The surface our binder is to cover runs across neighbouring helices, a few short strands and the loops between them. It mixes hydrophobic, polar and charged side chains, and it belongs to a winged helix-turn-helix transcriptional regulator from Pseudomonadota.

Here is the target: MQKNAHRAVELLKCLSNEYRLMLICTLAGGELSVGELNQCMPFLSQSALSQHLAVLRDAGLVNTQRQSQSIVYYLSDSPGLELVEKLNQIYSDAAETE

And here is the starting binder, a nanobody: QVKLEESGGGSVQTGGSLRLTCAASGRTRFVGAMGWFRQAPGKEREFVSGILWNGGNTGYADSVKGRFTISRDNAKNTVDLQMNSLKPEDTAIYYCAAGLRRGRDWSASTFSYWGQGTQVTVSS

Modelled complex:
């Protein structure tokens, strides 16, 4: 019973937040520390940013690695990110962007 | 959708140089990495070089390190591959790819968008 339904619902809950989608888009372009992410999203408090990152990590969408004196975040090799890419394709609209 | 157009291919003699350009158009907001792959006749497509959009991290296949340089122009949504000291074994169709780089590998499976390819021929 524990099938993939629970995992799918948790993924959808994770993605149902504008800031977490913004974090995924930001991390798509590079590996960044929490401080660098906060510079990209200064409208979030550091605690709110950390909470969103924790949700993304718990969902398996981001990973961390220690790099010198910092911890950097990067997108995982997760099939859940295919859903985000598909959403981007759906809302990417050459006919509408004119 | 994201469309990729390669240009700059052609024929050169051994030791020559070529510059490939890949222009991305359409909704490129989610493009976080771009790269080049190549496929020679009878061989599998192989990674050549890649670049992360924000961090500037680059990757190169061992066979091209020191000879090829990847760079980007975010204002133009283009990525260039400067190919120097070309050898006959560099002969292939070169494909531009774009998308997310999931994980840390430059795997073809993680790129969602592909160009149609441009031929590079290096004669001896």
């Amino acid at each position: 019973m524990q099938k993939n339904a629970h995992r799918a619902v948790e993924l959808l809950k994770c993605l149902s937040n504008e800031y977490r989608l913004m974090l995924i888009c930001t991390l798509a372009g590079g590996e960044l520390s929490v401080g660098e992410l906060n510079q990209c999203m200064p409208f979030l408090s550091q605690s709110a940013l950390s909470q969103h990152l924790a949700v993304l990590r718990d969902a398996g969408l981001v990973n961390t690695q220690r790099q010198s004196q910092s911890i950097v975040y990067y997108l995982s090799d997760s099939p859940g990110l295919e859903l985000v890419e598909k959403l981007n394709q759906i809302y990417s609209d050459a006919a509408e962007t004119e | 959708q994201v469309k990729l157009e390669e240009s700059g291919g052609g024929s050169v003699q051994t030791g020559g140089s070529l510059r490939l350009t890949c222009a991305a158009s359409g909704r490129t907001r989610f493009v976080g990495a771009m790269g080049w792959f190549r496929q020679a006749p009878g061989k599998e497509r192989e990674f050549v070089s890649g670049i992360l959009w924000n961090g500037g991290n680059t990757g190169y296949a061992d066979s091209v390190k020191g000879r090829f340089t990847i760079s980007r122009d975010n204002a133009k949504n283009t990525v260039d591959l400067q190919m120097n000291s070309l050898k006959p074994e560099d002969t292939a169709i070169y494909y531009c790819a774009a998308g997310l780089r999931r994980g840390r590998d430059w795997s073809a499976s993680t790129f969602s968008y592909w160009g149609q390819g441009t031929q590079v021929t290096v004669s001896s």

We number residues sequentially along each chain, without an antibody numbering scheme. Every structure and every change in binding comes from a computer model of the interface, not from measurement. Each trial alters the working design, the best so far, which at the outset has no reliably predicted position on the target.

## Trial 1: Arg27Tyr

We begin in CDR1 with Arg27Tyr, where the arginine has no contacts we can trust. With tyrosine introduced, predicted affinity holds about steady. Trading a charge for an aromatic ring leaves the binder's position uncertain, and we keep the starting design.

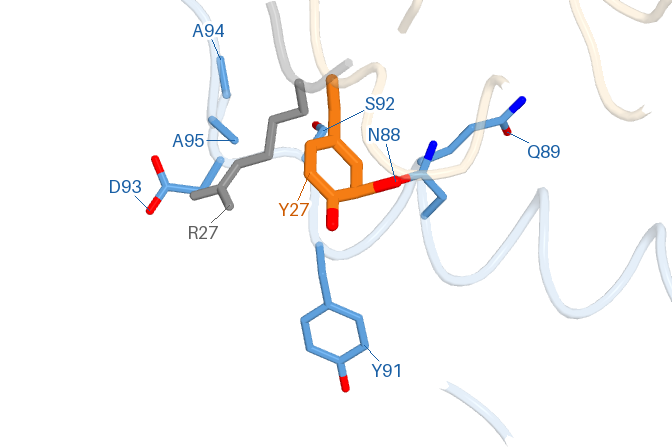
Arg27Tyr near target Asn88, Ser92 and Asp93, with the old side chain gray, the new one orange and target residues blue. The close-ups each come from a single predicted structure, whose polar contacts are dashed; only those that persist from model to model count as bonds in the text.

## Trial 2: Arg102Phe

Arg102Phe replaces a CDR3 arginine, again without known partners. The predicted effect on binding is negative. The binder still fails to settle, so contacts cannot tell us why, and arginine stays.

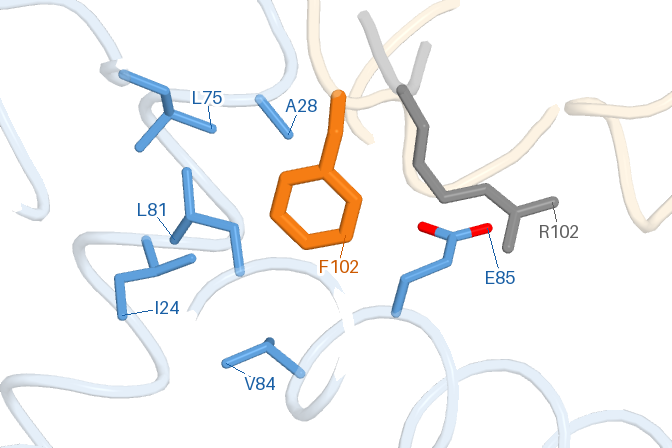
Arg102Phe near target Leu75, Leu81 and Glu85, with the old binder laid onto the new pose.

## Trial 3: Trp53Arg and Leu100Ile

Now we pair Trp53Arg in CDR2 with Leu100Ile in CDR3; neither old residue has dependable contacts. This binder is a far stronger predicted hit and becomes the working design.

A definite pose appears. Arg53 hydrogen-bonds to the backbone of target Cys25 and lies against Gly29, with which it shares a backbone hydrogen bond. Ile100 rests on target Ala28 and Glu85. Arginine may suit the exposed carbonyls at a helix end, and isoleucine the surface beside them, but we cannot divide the credit.

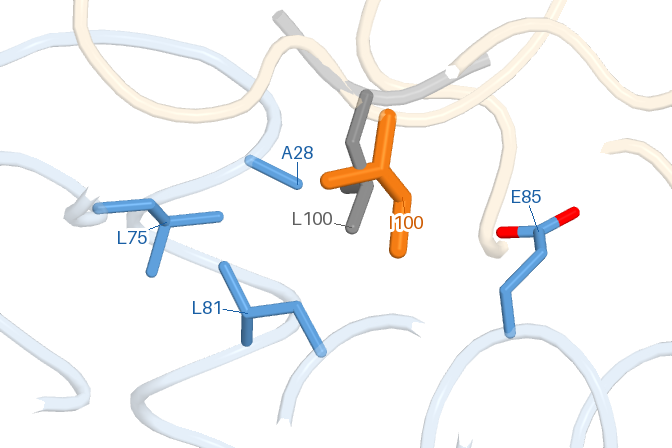
Leu100Ile with target Ala28, Leu75, Leu81 and Glu85.

## Trial 4: Gly32Arg and Arg53Lys

Gly32Arg changes a CDR1 glycine that grazes target Ala28 and Gly29, while Arg53Lys changes the residue bonded to Cys25 and Gly29. Incorporating both is predicted to reduce affinity sharply. The pose becomes uncertain, and we discard the pair. Position 32 may lack room, or lysine may be unable to reproduce arginine's hydrogen bonding.

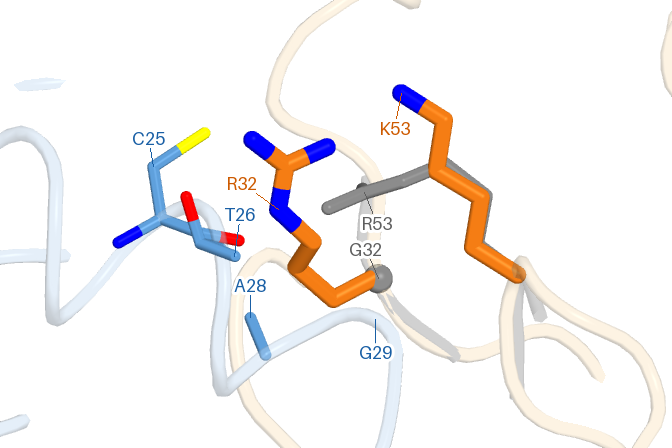
Arg53Lys and Gly32Arg near target Cys25, Thr26, Ala28 and Gly29, with the variant laid onto the earlier pose.

## Trial 5: Arg101Met

Arg101Met replaces a CDR3 arginine that forms a salt bridge with target Glu31. With methionine introduced, modelled affinity stays about level. Met101 lies against target Gly30 and makes a backbone hydrogen bond with Ala28, while CDR2 exchanges some contacts for others. The salt bridge seems replaceable, but with no clear gain we keep arginine.

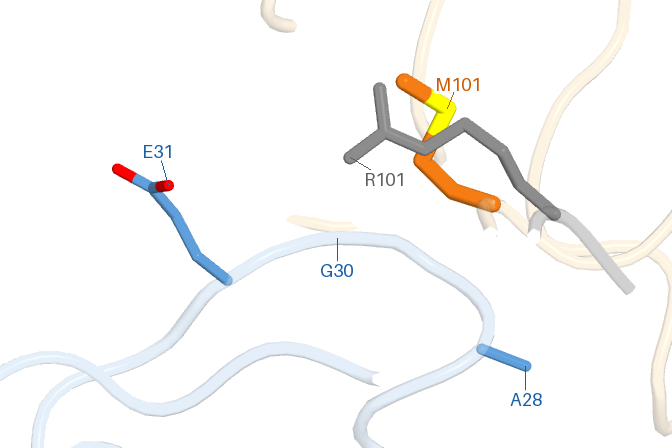
Arg101Met with target Ala28, Gly30 and Glu31.

## Trial 6: Arg27Leu and Gly32Leu

Next come Arg27Leu and Gly32Leu. Arg27 now hydrogen-bonds to the backbone of target Ser92 and leans on it, Asp93 and Glu96; Gly32 skims Ala28 and Gly29. The computed effect on binding is strongly negative.

Again the pose dissolves, and we keep neither. Both variants that enlarge Gly32 end this way, which suggests crowding, although each carries another substitution.

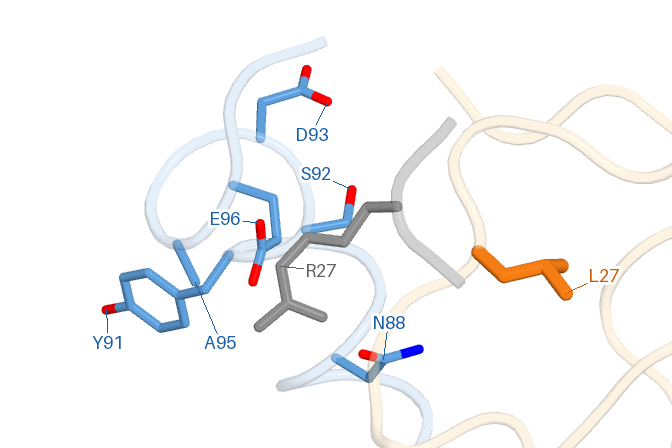
Arg27Leu near target Ser92, Asp93 and Glu96, with the variant laid onto the earlier pose.

## Trial 7: Arg101Asn

Arg101Asn returns to the arginine paired with target Glu31. This binder is a weaker predicted hit than the working design, so we set it aside. Asn101 only brushes target Gly30 and Leu75, and binder Gly103 loses a backbone bond to Ser76. Since methionine is tolerated, charge alone is an unlikely explanation; a long side chain probably fills this space better.

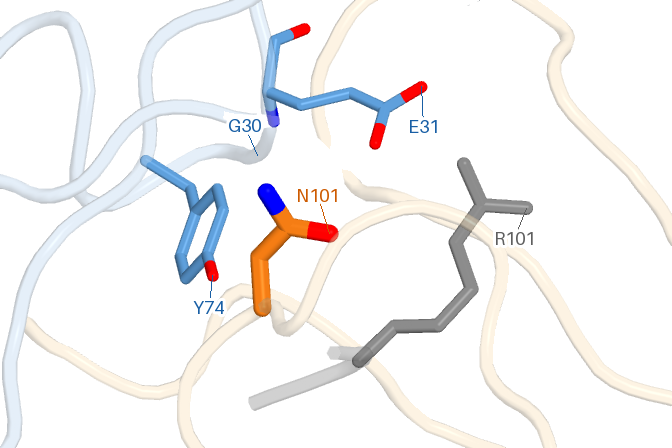
Arg101Asn near target Gly30, Glu31 and Tyr74, with the old binder laid onto the new pose.

## Trial 8: Gly55Arg

Gly55Arg adds a side chain at a CDR2 position with no consistent target contact. Incorporating it is predicted to boost affinity greatly, and we carry it forward.

Arg55 forms salt bridges with target Glu31 and Glu36 and lies along Glu31 and Leu32. Arginine plausibly fits because its tip reaches the acids while its aliphatic stem covers the leucine. Elsewhere some CDR2 contacts go, but binder Phe30 gains target Ile24, and Arg53 bonds to the Thr26 backbone.

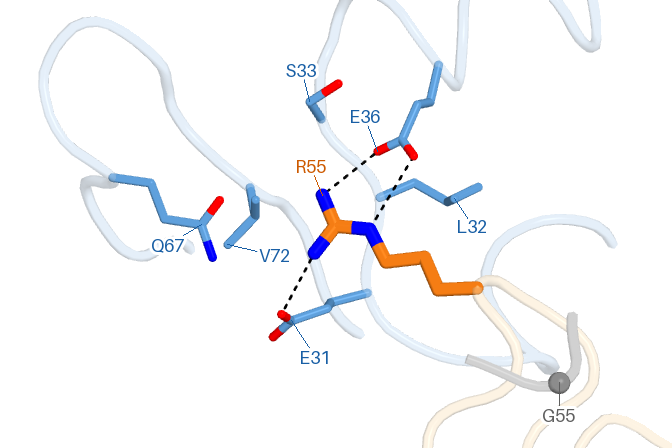
Gly55Arg near target Glu31, Leu32 and Glu36, with the old binder laid onto the new pose.

## Trial 9: Arg104Gly and Tyr113Phe

In CDR3 we combine Arg104Gly and Tyr113Phe. Arg104 bridges to target Glu31, hydrogen-bonds to Gln65 and rests against Tyr74; Tyr113 just reaches Glu85. With these introduced, predicted affinity falls, and we drop them.

Gly104 makes no lasting contact, and Phe113 only grazes target Gln89. Losing the well-connected arginine is the likelier cause, though the missing hydroxyl could contribute.

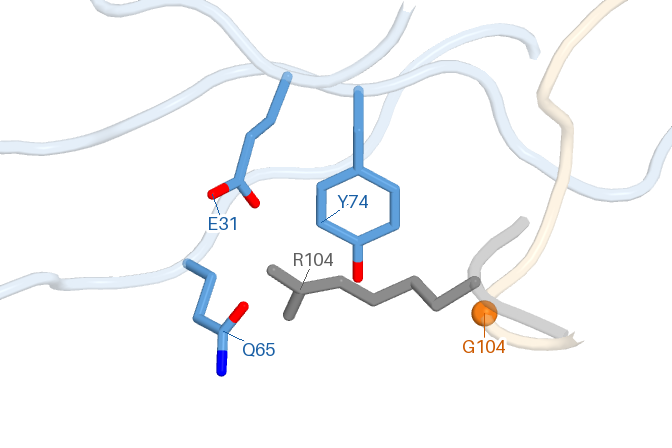
Arg104Gly with target Glu31, Gln65 and Tyr74.

## Trial 10: Ile100Val and Arg102Asn

Ile100Val and Arg102Asn both shorten CDR3 side chains. Ile100 sits on target Ala28 and Glu85; Arg102 lies against Asp77 and Leu81 and forms salt bridges with Glu82 and Glu85. The modelled effect on binding is strongly negative.

Val100 keeps Glu85 but loses Ala28, and Asn102 merely brushes Tyr74 and Leu75. Reduced packing and lost charge pairing could both matter, and we retain the longer residues.

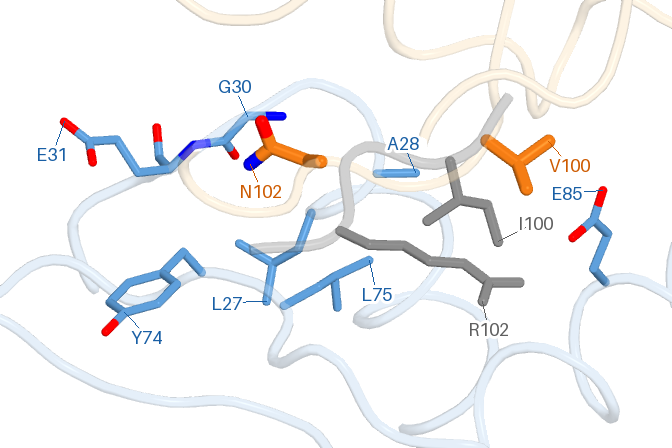
Arg102Asn and Ile100Val with target Ala28, Tyr74, Leu75 and Glu85.

## Trial 11: Gly103Arg

Gly103Arg alters a CDR3 glycine whose backbone hydrogen-bonds to that of target Leu75. This binder is a stronger predicted hit and takes over as the working design.

Arg103 settles against target Asp77 in a salt bridge. Its neighbour Arg102 gives up Glu82 and gains a salt bridge and a backbone bond with Asp77. Gathering positive charge around this aspartate probably explains the gain.

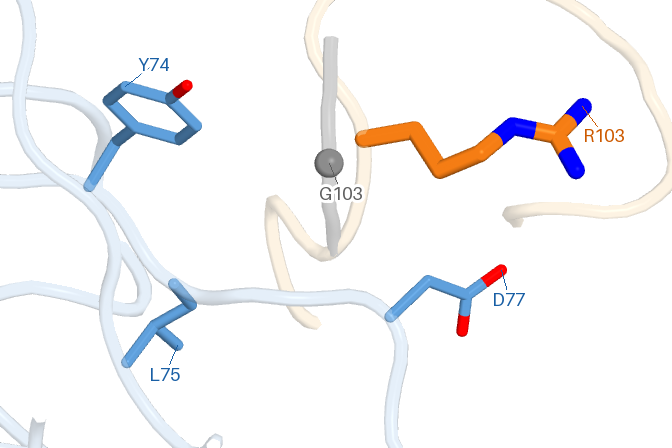
Gly103Arg with target Tyr74, Leu75 and Asp77.

## Trial 12: Gly26Arg and Arg104Leu

Gly26Arg changes a CDR1 residue with no regular partner, and Arg104Leu changes the arginine engaging target Glu31, Gln65 and Tyr74. Incorporating them is expected to reduce affinity, so neither stays.

Arg26 only skims target Asp93, Glu96 and Thr97. Leu104 still touches Glu31 and Tyr74 but cannot make the polar bonds, and binder Arg55 also loses its bridge to Glu31. Together with the glycine variant, this suggests that position 104 needs more than bulk, though neither trial isolates it.

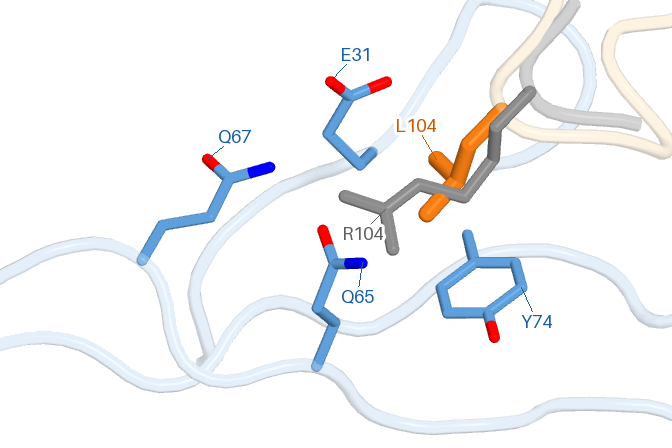
Arg104Leu with target Glu31, Gln65, Gln67 and Tyr74.

## Trial 13: Phe30Met and Arg55His

Here we make Phe30Met and Arg55His. In CDR1, Phe30 nestles against target Ile24, Cys25, Val84 and Asn88; Arg55 pairs with Glu31 and Glu36 and covers Leu32. With both introduced, computed affinity falls steeply, and we reject the pair.

Met30 retains only Cys25 and Asn88, while His55 manages a hydrogen bond to Glu36. Methionine probably fills the hydrophobic patch less well, and histidine is short and mostly uncharged. Either could account for the loss.

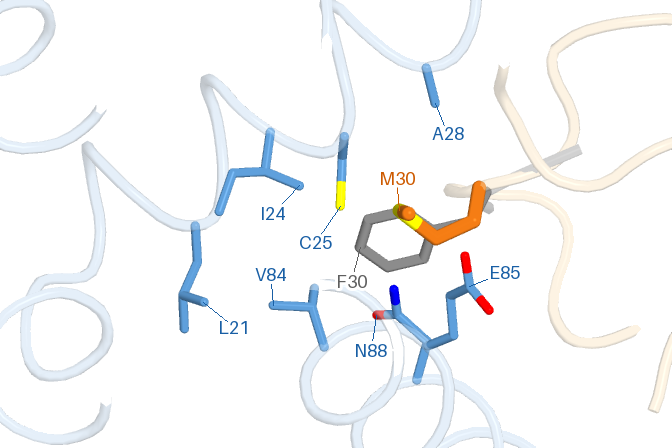
Phe30Met with target Ile24, Cys25, Val84 and Asn88.

## Trial 14: Leu52Asn

Leu52Asn replaces a CDR2 leucine in light contact with target Gly29 and Gly30. The predicted effect on binding is negative, and leucine stays. Asn52 touches the same glycines just as lightly, so its own contacts explain little. Binder Phe30 loses target Ile24 and gains Glu85, hinting at an indirect shift.

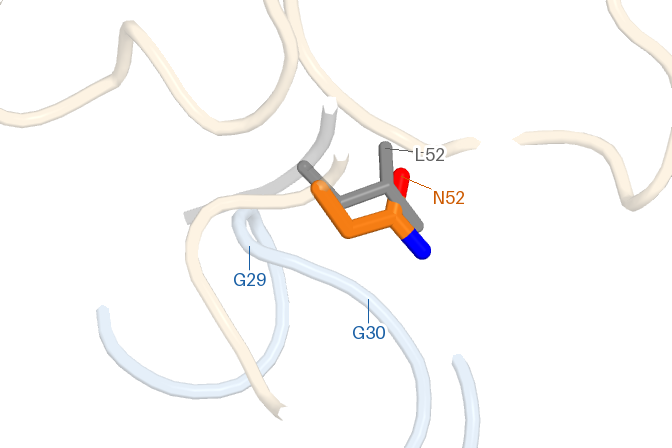
Leu52Asn with target Gly29 and Gly30.

## Trial 15: Asn54His

Asn54His alters a CDR2 residue that hydrogen-bonds to the backbone of target Thr26, Gly29 and Gly30 and fits against those glycines and Leu32. This binder is a far weaker predicted hit, and we keep asparagine.

His54 preserves most contacts but loses the bond to Gly30. Nearby, binder Arg53 lets go of target Thr26, and Arg55 of Leu32. The larger ring may disturb a close fit that suits a compact amide.

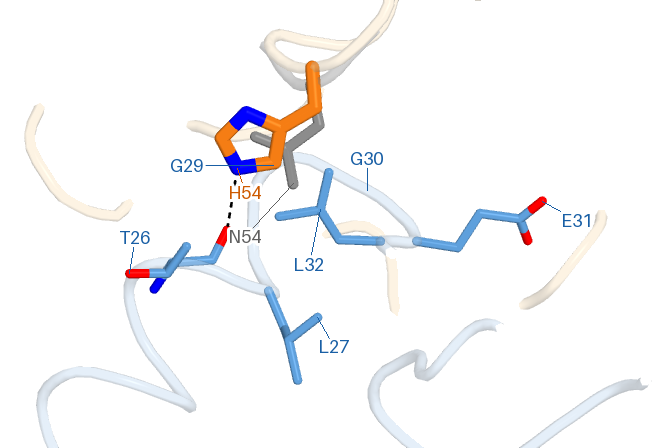
Asn54His with target Thr26, Gly29, Gly30 and Leu32.

## Trial 16: Arg29Tyr and Arg103Asp

Arg29Tyr changes a CDR1 residue resting on target Cys25, and Arg103Asp changes one paired with Asp77. Incorporating both is predicted to reduce affinity heavily, and we keep neither.

Tyr29 still touches Cys25. Asp103 bonds to the backbone of target Leu75 and Asp77, but puts a negative charge beside that aspartate, while binder Arg102 loses its backbone bond there. Repulsion is the likely culprit, although we cannot exclude the tyrosine.

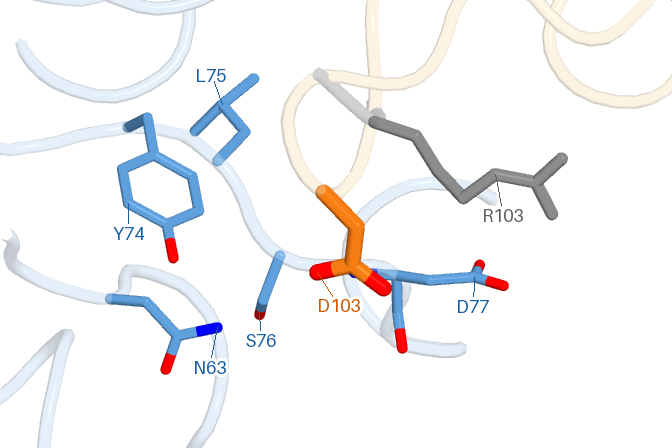
Arg103Asp with target Leu75, Ser76 and Asp77.

## What this target wants

The best design overall comes from trial 11 and carries Trp53Arg, Gly55Arg, Leu100Ile and Gly103Arg. It has a confidently modelled interface and far stronger predicted binding than our starting point.

Its sequence is: QVKLEESGGGSVQTGGSLRLTCAASGRTRFVGAMGWFRQAPGKEREFVSGILRNRGNTGYADSVKGRFTISRDNAKNTVDLQMNSLKPEDTAIYYCAAGIRRRRDWSASTFSYWGQGTQVTVSS

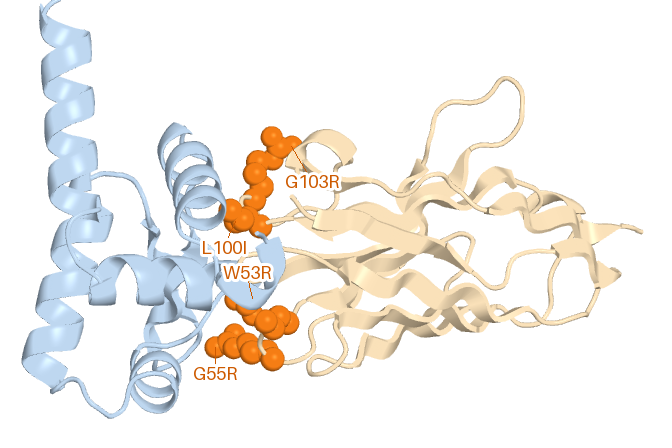
The final complex, with the target pale blue, the binder pale orange and side chains that differ from the start as orange spheres.

The predictions favor long, positive side chains facing the target's acids: binder Arg55 at Glu31 and Glu36, Arg104 at Glu31, and Arg102 and Arg103 at Asp77. They favor hydrogen-bond donors, Arg53 and the compact Asn54, along the target backbone from Cys25 to Gly30. For packing, they favor the ring of Phe30 against target Ile24 and Val84, Ile100 against Ala28, and a long residue at binder position 101, charged or not.

In the binder, they argue against asparagine at 52 or 101 and histidine at 54. Less certainly, because the evidence comes mostly from paired substitutions, they warn against enlarging Gly32, removing the arginines that meet the acids, or placing a negative charge beside target Asp77.